Researcher: How does a nanobody grip a surface where an acidic strand runs between helices, with charged side chains beside nonpolar patches and water competing for every polar group? The target is dolichyl phosphate glucosyltransferase from Flavobacterium, possibly just one domain of it.

The target sequence is: MKVLIVDNERHILTSLGRCLSDLGYEIECCDNTRDAVNSFNAFQPDLLIADISLSVVYPMVPMINKPKANRAGLEVIQYIRNVKKVSTPVMVVSCHSDERVFNKTFELGVNDYAKMPISISDIEARAKRLTSGIDNAIFSLN

The starting nanobody is: QVQLVETGGGLVQPGGSLRLSCTASGFIFGFRSMTWYRQAPGKQRELVAVIGSGGSRTNYTDSVRGRFTISRDNTKNMVYLQMNSLKPEDTAVYYCNVGRRDSWGQGTQVTVSS

Predicted complex (target, then binder):
Amino acid sequence: MKVLIVDNERHILTSLGRCLSDLGYEIECCDNTRDAVNSFNAFQPDLLIADISLSVVYPMVPMINKPKANRAGLEVIQYIRNVKKVSTPVMVVSCHSDERVFNKTFELGVNDYAKMPISISDIEARAKRLTSGIDNAIFSLN
Amino acid sequence: QVQLVETGGGLVQPGGSLRLSCTASGFIFGFRSMTWYRQAPGKQRELVAVIGSGGSRTNYTDSVRGRFTISRDNTKNMVYLQMNSLKPEDTAVYYCNVGRRDSWGQGTQVTVSS
Repeated sequence: MKVLIVDNERHILTSLGRCLSDLGYEIECCDNTRDAVNSFNAFQPDLLIADISLSVVYPMVPMINKPKANRAGLEVIQYIRNVKKVSTPVMVVSCHSDERVFNKTFELGVNDYAKMPISISDIEARAKRLTSGIDNAIFSLN
Repeated sequence: QVQLVETGGGLVQPGGSLRLSCTASGFIFGFRSMTWYRQAPGKQRELVAVIGSGGSRTNYTDSVRGRFTISRDNTKNMVYLQMNSLKPEDTAVYYCNVGRRDSWGQGTQVTVSS
């Protein structure tokens, strides 16, 4: 089963990616929108895990250094729902207890919302529930 | 910015071997699948091999299966292509990439000629 993880915090990505890889998931991790869109199209994940908290909490802040904002998760979800128009399962993970983040997940049509802190075992249980019945695919050439 | 630098190309006789290297930066290398492509004169660029982020899952186009081996070293941010039993048909510029990016490095020329 293939999982794409999108977040701007690299050490969180690498920790989660390693844990899920050790459980037998095939993992790609991206910390920006361009890489995440490229990964989604080439890797064709069965599940997207994303953090959208900063994009929802600070939507009107002018972005001088766009890579510092956690917009990658939001933009990839919008891409797969509005541009690709696919129903790939999406789990949103949030460090913030902001109701705006929860409400945004409904607007984006995401499948699960998990508040940090969260255990690796809970993420795994959610991932299994969201992807039940999905067949795994091996690497394709194009 | 993603940067990919290919090295290790050269002139070899048919049946010879070469090992290509790719140095990668500007993305989370250890958690991205990597690819080798090639482009022969007058032809479209084609996918040659793919390797998963963990390094254990690989696949190859049929014309190189059994002759080429893709590998990676995640501690050095390097991808390799070991090319054995080279044929004139393998003559091309070889490129590494991540995902399906439209931006490419310079590539490395492989020429198989007697």

Modeller: The structures and binding effects here are all model predictions, not experimental findings. Numbering runs sequentially along each chain, without an antibody scheme. The target's strand spans Glu26 to Cys30, with Arg10 and Arg18 on one neighbouring helix and Ser39 and Ala42 on another. The binder's CDR1 lies along the strand, CDR2 meets its Glu26 end, and CDR3 reaches Ala42.

Researcher: What happens with Ile28 to Met in CDR1?

Modeller: That candidate ranks far higher and becomes the reference. Ile28 rests against the target's Arg10, Cys29, Cys30 and Asp31, and Met keeps all but Arg10. Elsewhere, the binder's Arg57 gains a hydrogen bond to the target's Gly24 backbone, while its Phe31 loses touch with Ile27. A flexible, unbranched side chain may settle more easily here, though the contacts hardly explain so large a gain.

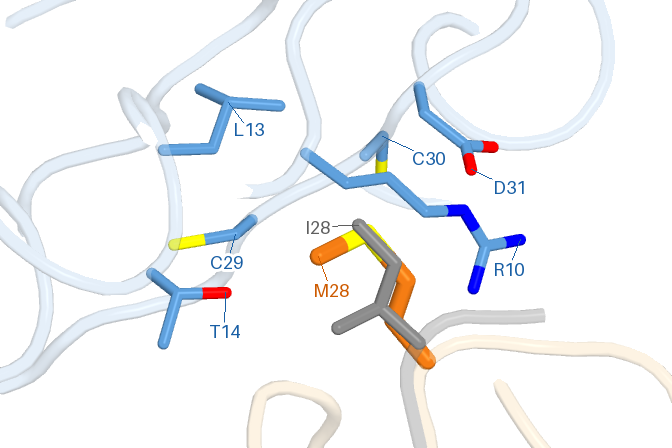
Ile28 to Met near the target's Arg10, Cys29, Cys30 and Asp31, with the old side chain gray, the new one orange and target residues blue. These views use one predicted model apiece and draw its polar contacts as dashes; the text counts only contacts that most of the models share.

Researcher: What about Ser33 to Leu, Arg57 to Tyr and Val98 to Ala together?

Modeller: The combination underperforms badly in silico, with no reliable pose. In the reference, Ser33 hydrogen-bonds to the target's Glu28, Arg57 forms a salt bridge with Glu26, and Val98 only grazes Asn38. Removing polar partners from both glutamates is a plausible cause, but the substitutions cannot be judged separately.

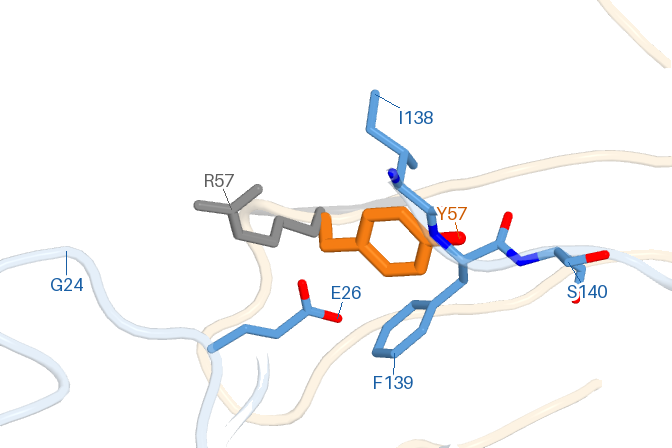
Arg57 to Tyr, laid onto the earlier pose, near the target's Gly24 and Glu26.

Researcher: And Gly30 to Glu, in CDR1?

Modeller: It is predicted to bind more tightly, so it is the new reference. Glycine has no steady contact, whereas Glu30 forms a salt bridge with the target's Arg18. The binder's Met28 also picks up Arg10 and Leu13, although Arg57 loses its bond to Gly24. Pairing with the helix's positive charge probably supplies the benefit.

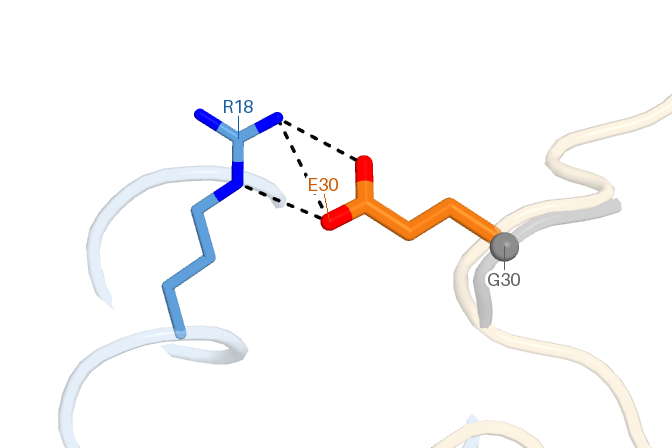
Gly30 to Glu beside the target's Arg18.

Researcher: How does Gly52 to Asn fare in CDR2?

Modeller: It ranks about level, and the reference stands. Unlike glycine, Asn52 lies against the target's Glu26 and hydrogen-bonds to it. However, the binder's Arg57 stops packing on that glutamate and Met28 leaves Asp31, so gains and losses may cancel.

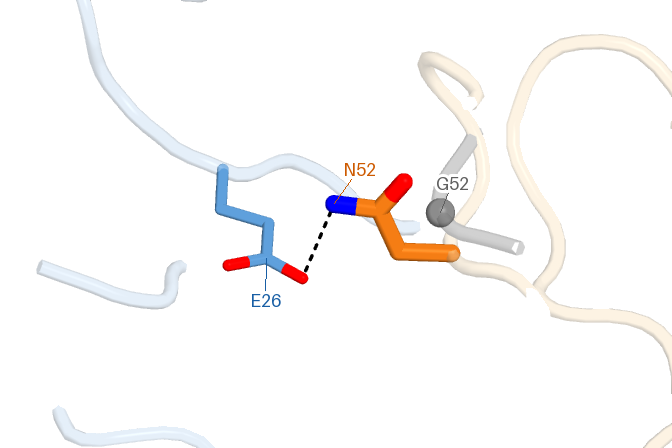
Gly52 to Asn beside the target's Glu26.

Researcher: Suppose CDR1 takes Arg32 to Phe.

Modeller: Expect a much weaker binder, for which no convincing pose emerges. Arg32 stretches across the target's Glu28, Cys30 and Ser39 and makes a salt bridge with Glu28. A rigid, uncharged ring cannot reproduce that pairing, which likely matters on such an acidic patch.

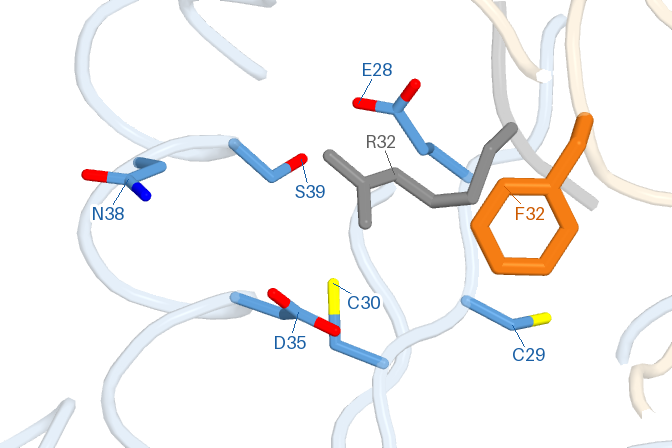
Arg32 to Phe near the target's Glu28, Cys30, Asp35 and Ser39.

Researcher: What does Arg57 to Leu do in CDR2?

Modeller: The candidate ranks far lower. Leu57 still touches the target's Glu26, but the salt bridge is gone. Nonpolar contact seems a poor replacement for a positive charge beside this carboxylate.

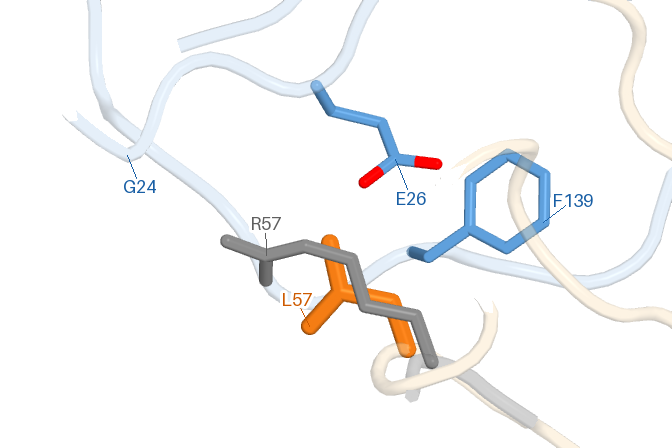
Arg57 to Leu near the target's Gly24 and Glu26.

Researcher: In CDR3, how about Arg101 to Tyr?

Modeller: It underperforms the reference in silico. Arg101 merely brushes the target's Asn38, while Tyr101 lies against Arg34 and hydrogen-bonds to it. That looks favorable, so the contacts leave the decline unexplained.

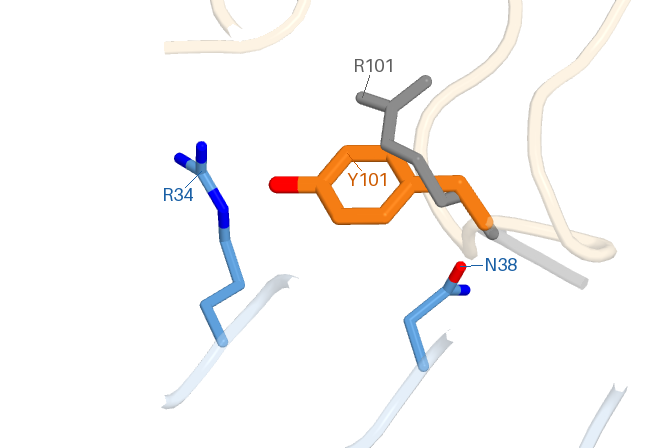
Arg101 to Tyr near the target's Arg34 and Asn38.

Researcher: Back in CDR1, what comes of Ser33 to Lys?

Modeller: Predicted binding is far weaker, and the placement becomes uncertain. Ser33 hydrogen-bonds to the target's Glu28 through both backbone and side chain. Lysine offers a complementary charge, but it may be too long for a spot where a small hydroxyl fits closely.

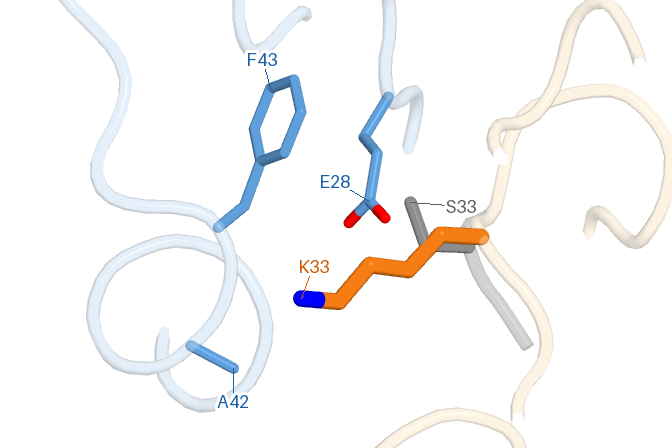
Ser33 to Lys near the target's Glu28, Ala42 and Phe43.

Researcher: Consider Glu30 to Gly, Arg32 to Lys and Ser53 to Leu in one candidate.

Modeller: It ranks much lower, and the binder shifts on the target. Gly30 gives up the salt bridge with Arg18. Lys32 pairs with the target's Asp35 instead of Glu28 and hydrogen-bonds to the Cys29 backbone. Leu53 trades serine's bond to the Ile27 backbone for packing on Gly17, Ser21 and Ile27, plus a backbone hydrogen bond to Ser21. The binder's Met28 also loses Leu13 and Cys29. The new contacts apparently fail to compensate, though no single substitution can be blamed.

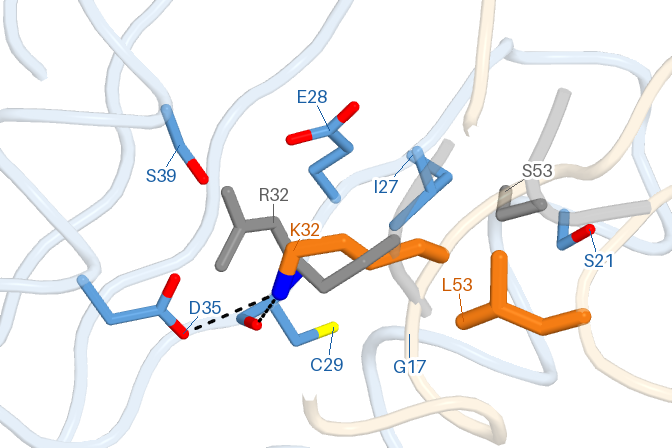
Arg32 to Lys and Ser53 to Leu near the target's Ser21, Ile27, Glu28 and Asp35.

Researcher: What is the result of Arg101 to His?

Modeller: The ranking is essentially unchanged, so the reference stays. In place of arginine's glancing contact with Asn38, His101 hydrogen-bonds to the target's Arg34. The binder's Gly99 gains a backbone bond to Asn38, while Arg100 loses Ala42. As with tyrosine, reaching Arg34 brings no evident net benefit.

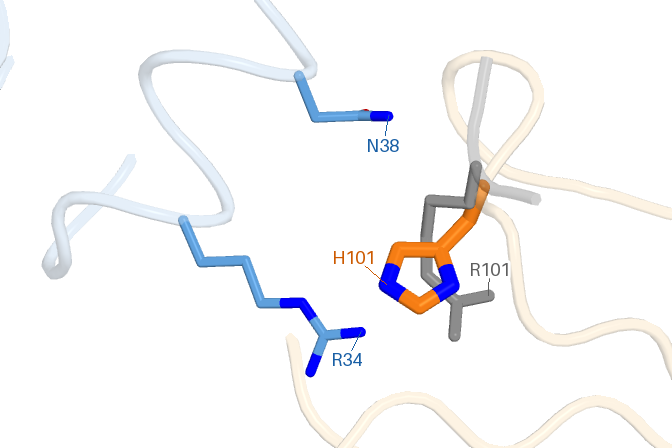
Arg101 to His near the target's Arg34 and Asn38.

Researcher: And Arg57 to Val?

Modeller: That is expected to be a weaker binder. Like leucine, valine keeps contact with the target's Glu26 but forfeits the salt bridge, again suggesting that charge matters. The contacts do not show why valine costs less.

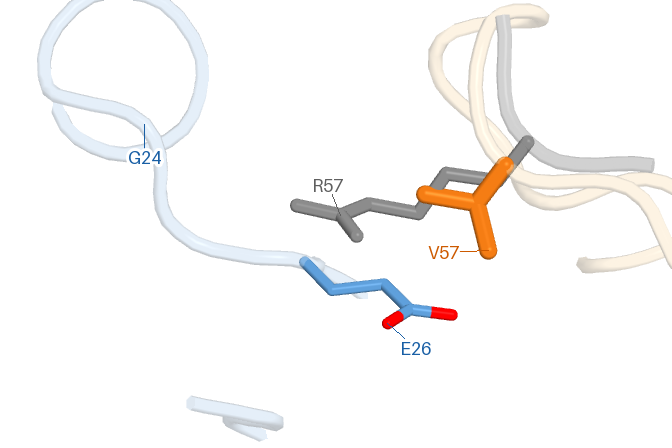
Arg57 to Val near the target's Gly24 and Glu26.

Researcher: How do Arg32 to His, Arg57 to Gln and Arg100 to Gly perform together?

Modeller: They underperform by a wide margin in silico, leaving no dependable pose. The substitutions remove the arginines that pair with the target's Glu28 and Glu26, along with the side chain resting on Ala42. Glutamine is neutral and histidine mostly so, making lost charge a likely cause, though the effects are not separable.

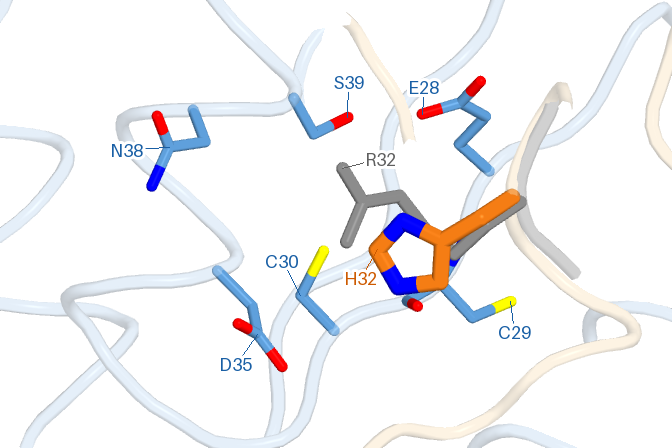
Arg32 to His, laid onto the earlier pose, near the target's Glu28, Cys30 and Ser39.

Researcher: What about Phe31 to Val in CDR1?

Modeller: It is predicted to bind far more weakly and has no well-defined pose. Phe31 nestles among the target's Thr14, Gly17, Arg18 and Cys29, and its backbone hydrogen-bonds to that of Cys29. Gly17 has no side chain, leaving room for a ring against the helix. Valine is probably too short to fill that space.

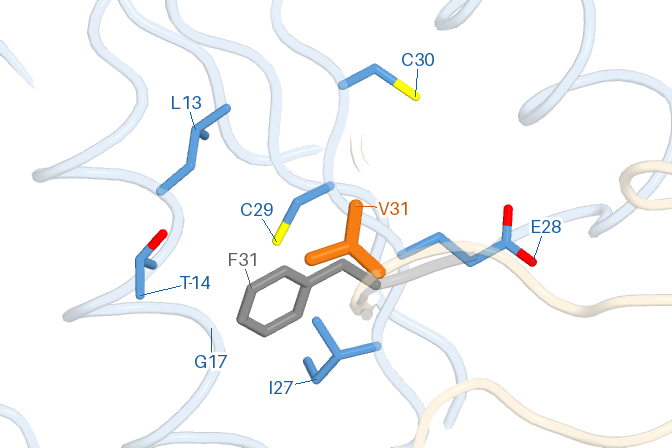
Phe31 to Val, laid onto the earlier pose, near the target's Thr14, Gly17 and Cys29.

Researcher: Then what of Phe31 to Leu with Ser53 to Gly and Gly99 to Tyr?

Modeller: This candidate ranks far lower, without a trustworthy pose. It removes the ring beside the target's Gly17 and the serine that bonds to the Ile27 backbone, and adds bulk where Gly99 skims Asn38 and Ala42. The result fits a need for the ring, but any of the substitutions could contribute.

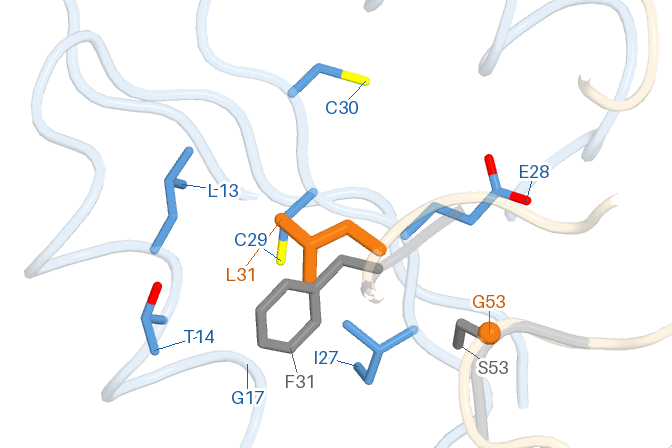
Phe31 to Leu and Ser53 to Gly, laid onto the earlier pose, near the target's Gly17, Ile27 and Cys29.

Researcher: What happens with Gly52 to Asn, Arg100 to Gly and Asp102 to Asn?

Modeller: The set outperforms the reference in silico and replaces it. Asn52 adds a hydrogen bond to the target's Glu26, Gly100 gives up arginine's packing on Ala42, and position 102 has no steady contact before or after. The binder's Arg32 gains packing and a salt bridge with Asp35, while Met28 loses Asp31 and Arg57 no longer packs on Glu26. Since Asn52 alone makes little difference, the CDR3 substitutions may help Arg32 settle, but neither is isolated.

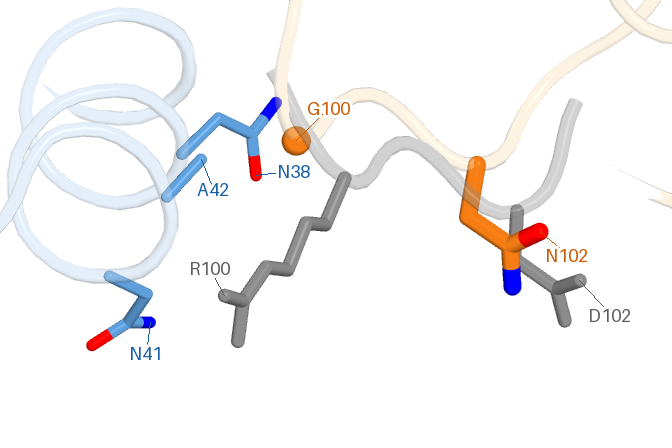
Arg100 to Gly and Asp102 to Asn near the target's Asn38, Asn41 and Ala42.

Researcher: From there, how does Arg32 to Tyr do?

Modeller: Expected binding is much weaker, and no credible pose remains. Arg32 now bridges the target's Glu28 and Asp35 while touching Cys30 and Ser39. Tyrosine can donate a hydrogen bond but, like phenylalanine, lacks the charge that this patch seems to need.

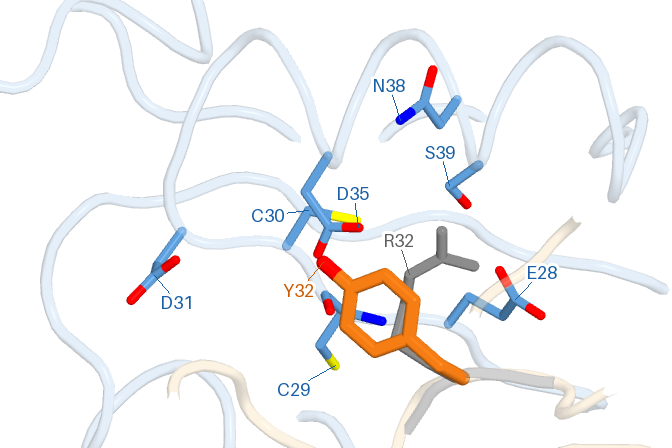
Arg32 to Tyr, laid onto the earlier pose, near the target's Glu28, Asp35 and Ser39.

Researcher: Which design comes out best overall?

Modeller: The one carrying Ile28 to Met, Gly30 to Glu, Gly52 to Asn, Arg100 to Gly and Asp102 to Asn. It ranks far above the start, and its interface is predicted with confidence.

Its sequence is: QVQLVETGGGLVQPGGSLRLSCTASGFMFEFRSMTWYRQAPGKQRELVAVINSGGSRTNYTDSVRGRFTISRDNTKNMVYLQMNSLKPEDTAVYYCNVGGRNSWGQGTQVTVSS

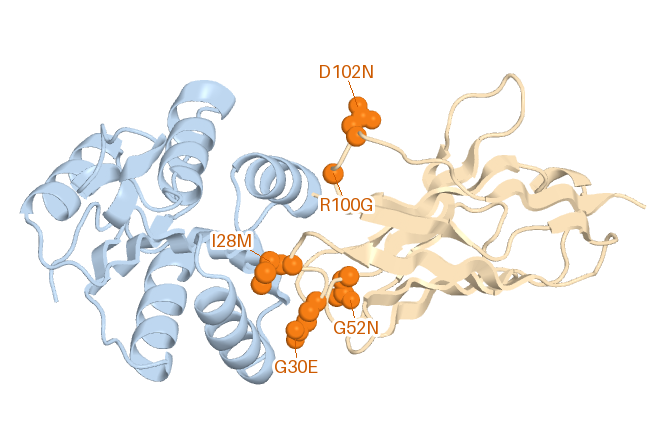
The final complex, with the target pale blue, the binder pale orange and side chains that differ from the start as orange spheres.

Researcher: So what does this target want from a binder?

Modeller: The predictions favor an interface carried mainly by CDR1. It has flexible, nonpolar Met28 against the target's Arg10, Leu13 and Cys29, acidic Glu30 opposite Arg18, and aromatic Phe31 between helix and strand. Along the acidic face, they favor Arg32 pairing with the target's Glu28 and Asp35, and a small Ser33 bonding to Glu28. In CDR2, they favor Arg57 pairing with the target's Glu26. Asn52 is compatible beside it, and Ser53 bonds to the target's Ile27 backbone, though its value is not isolated.

They disfavor uncharged replacements at binder positions 32 and 57, a small side chain at 31 and a long one at 33. CDR3 needs little direct contact in these models, and reaching from it to the target's Arg34 brings no predicted gain.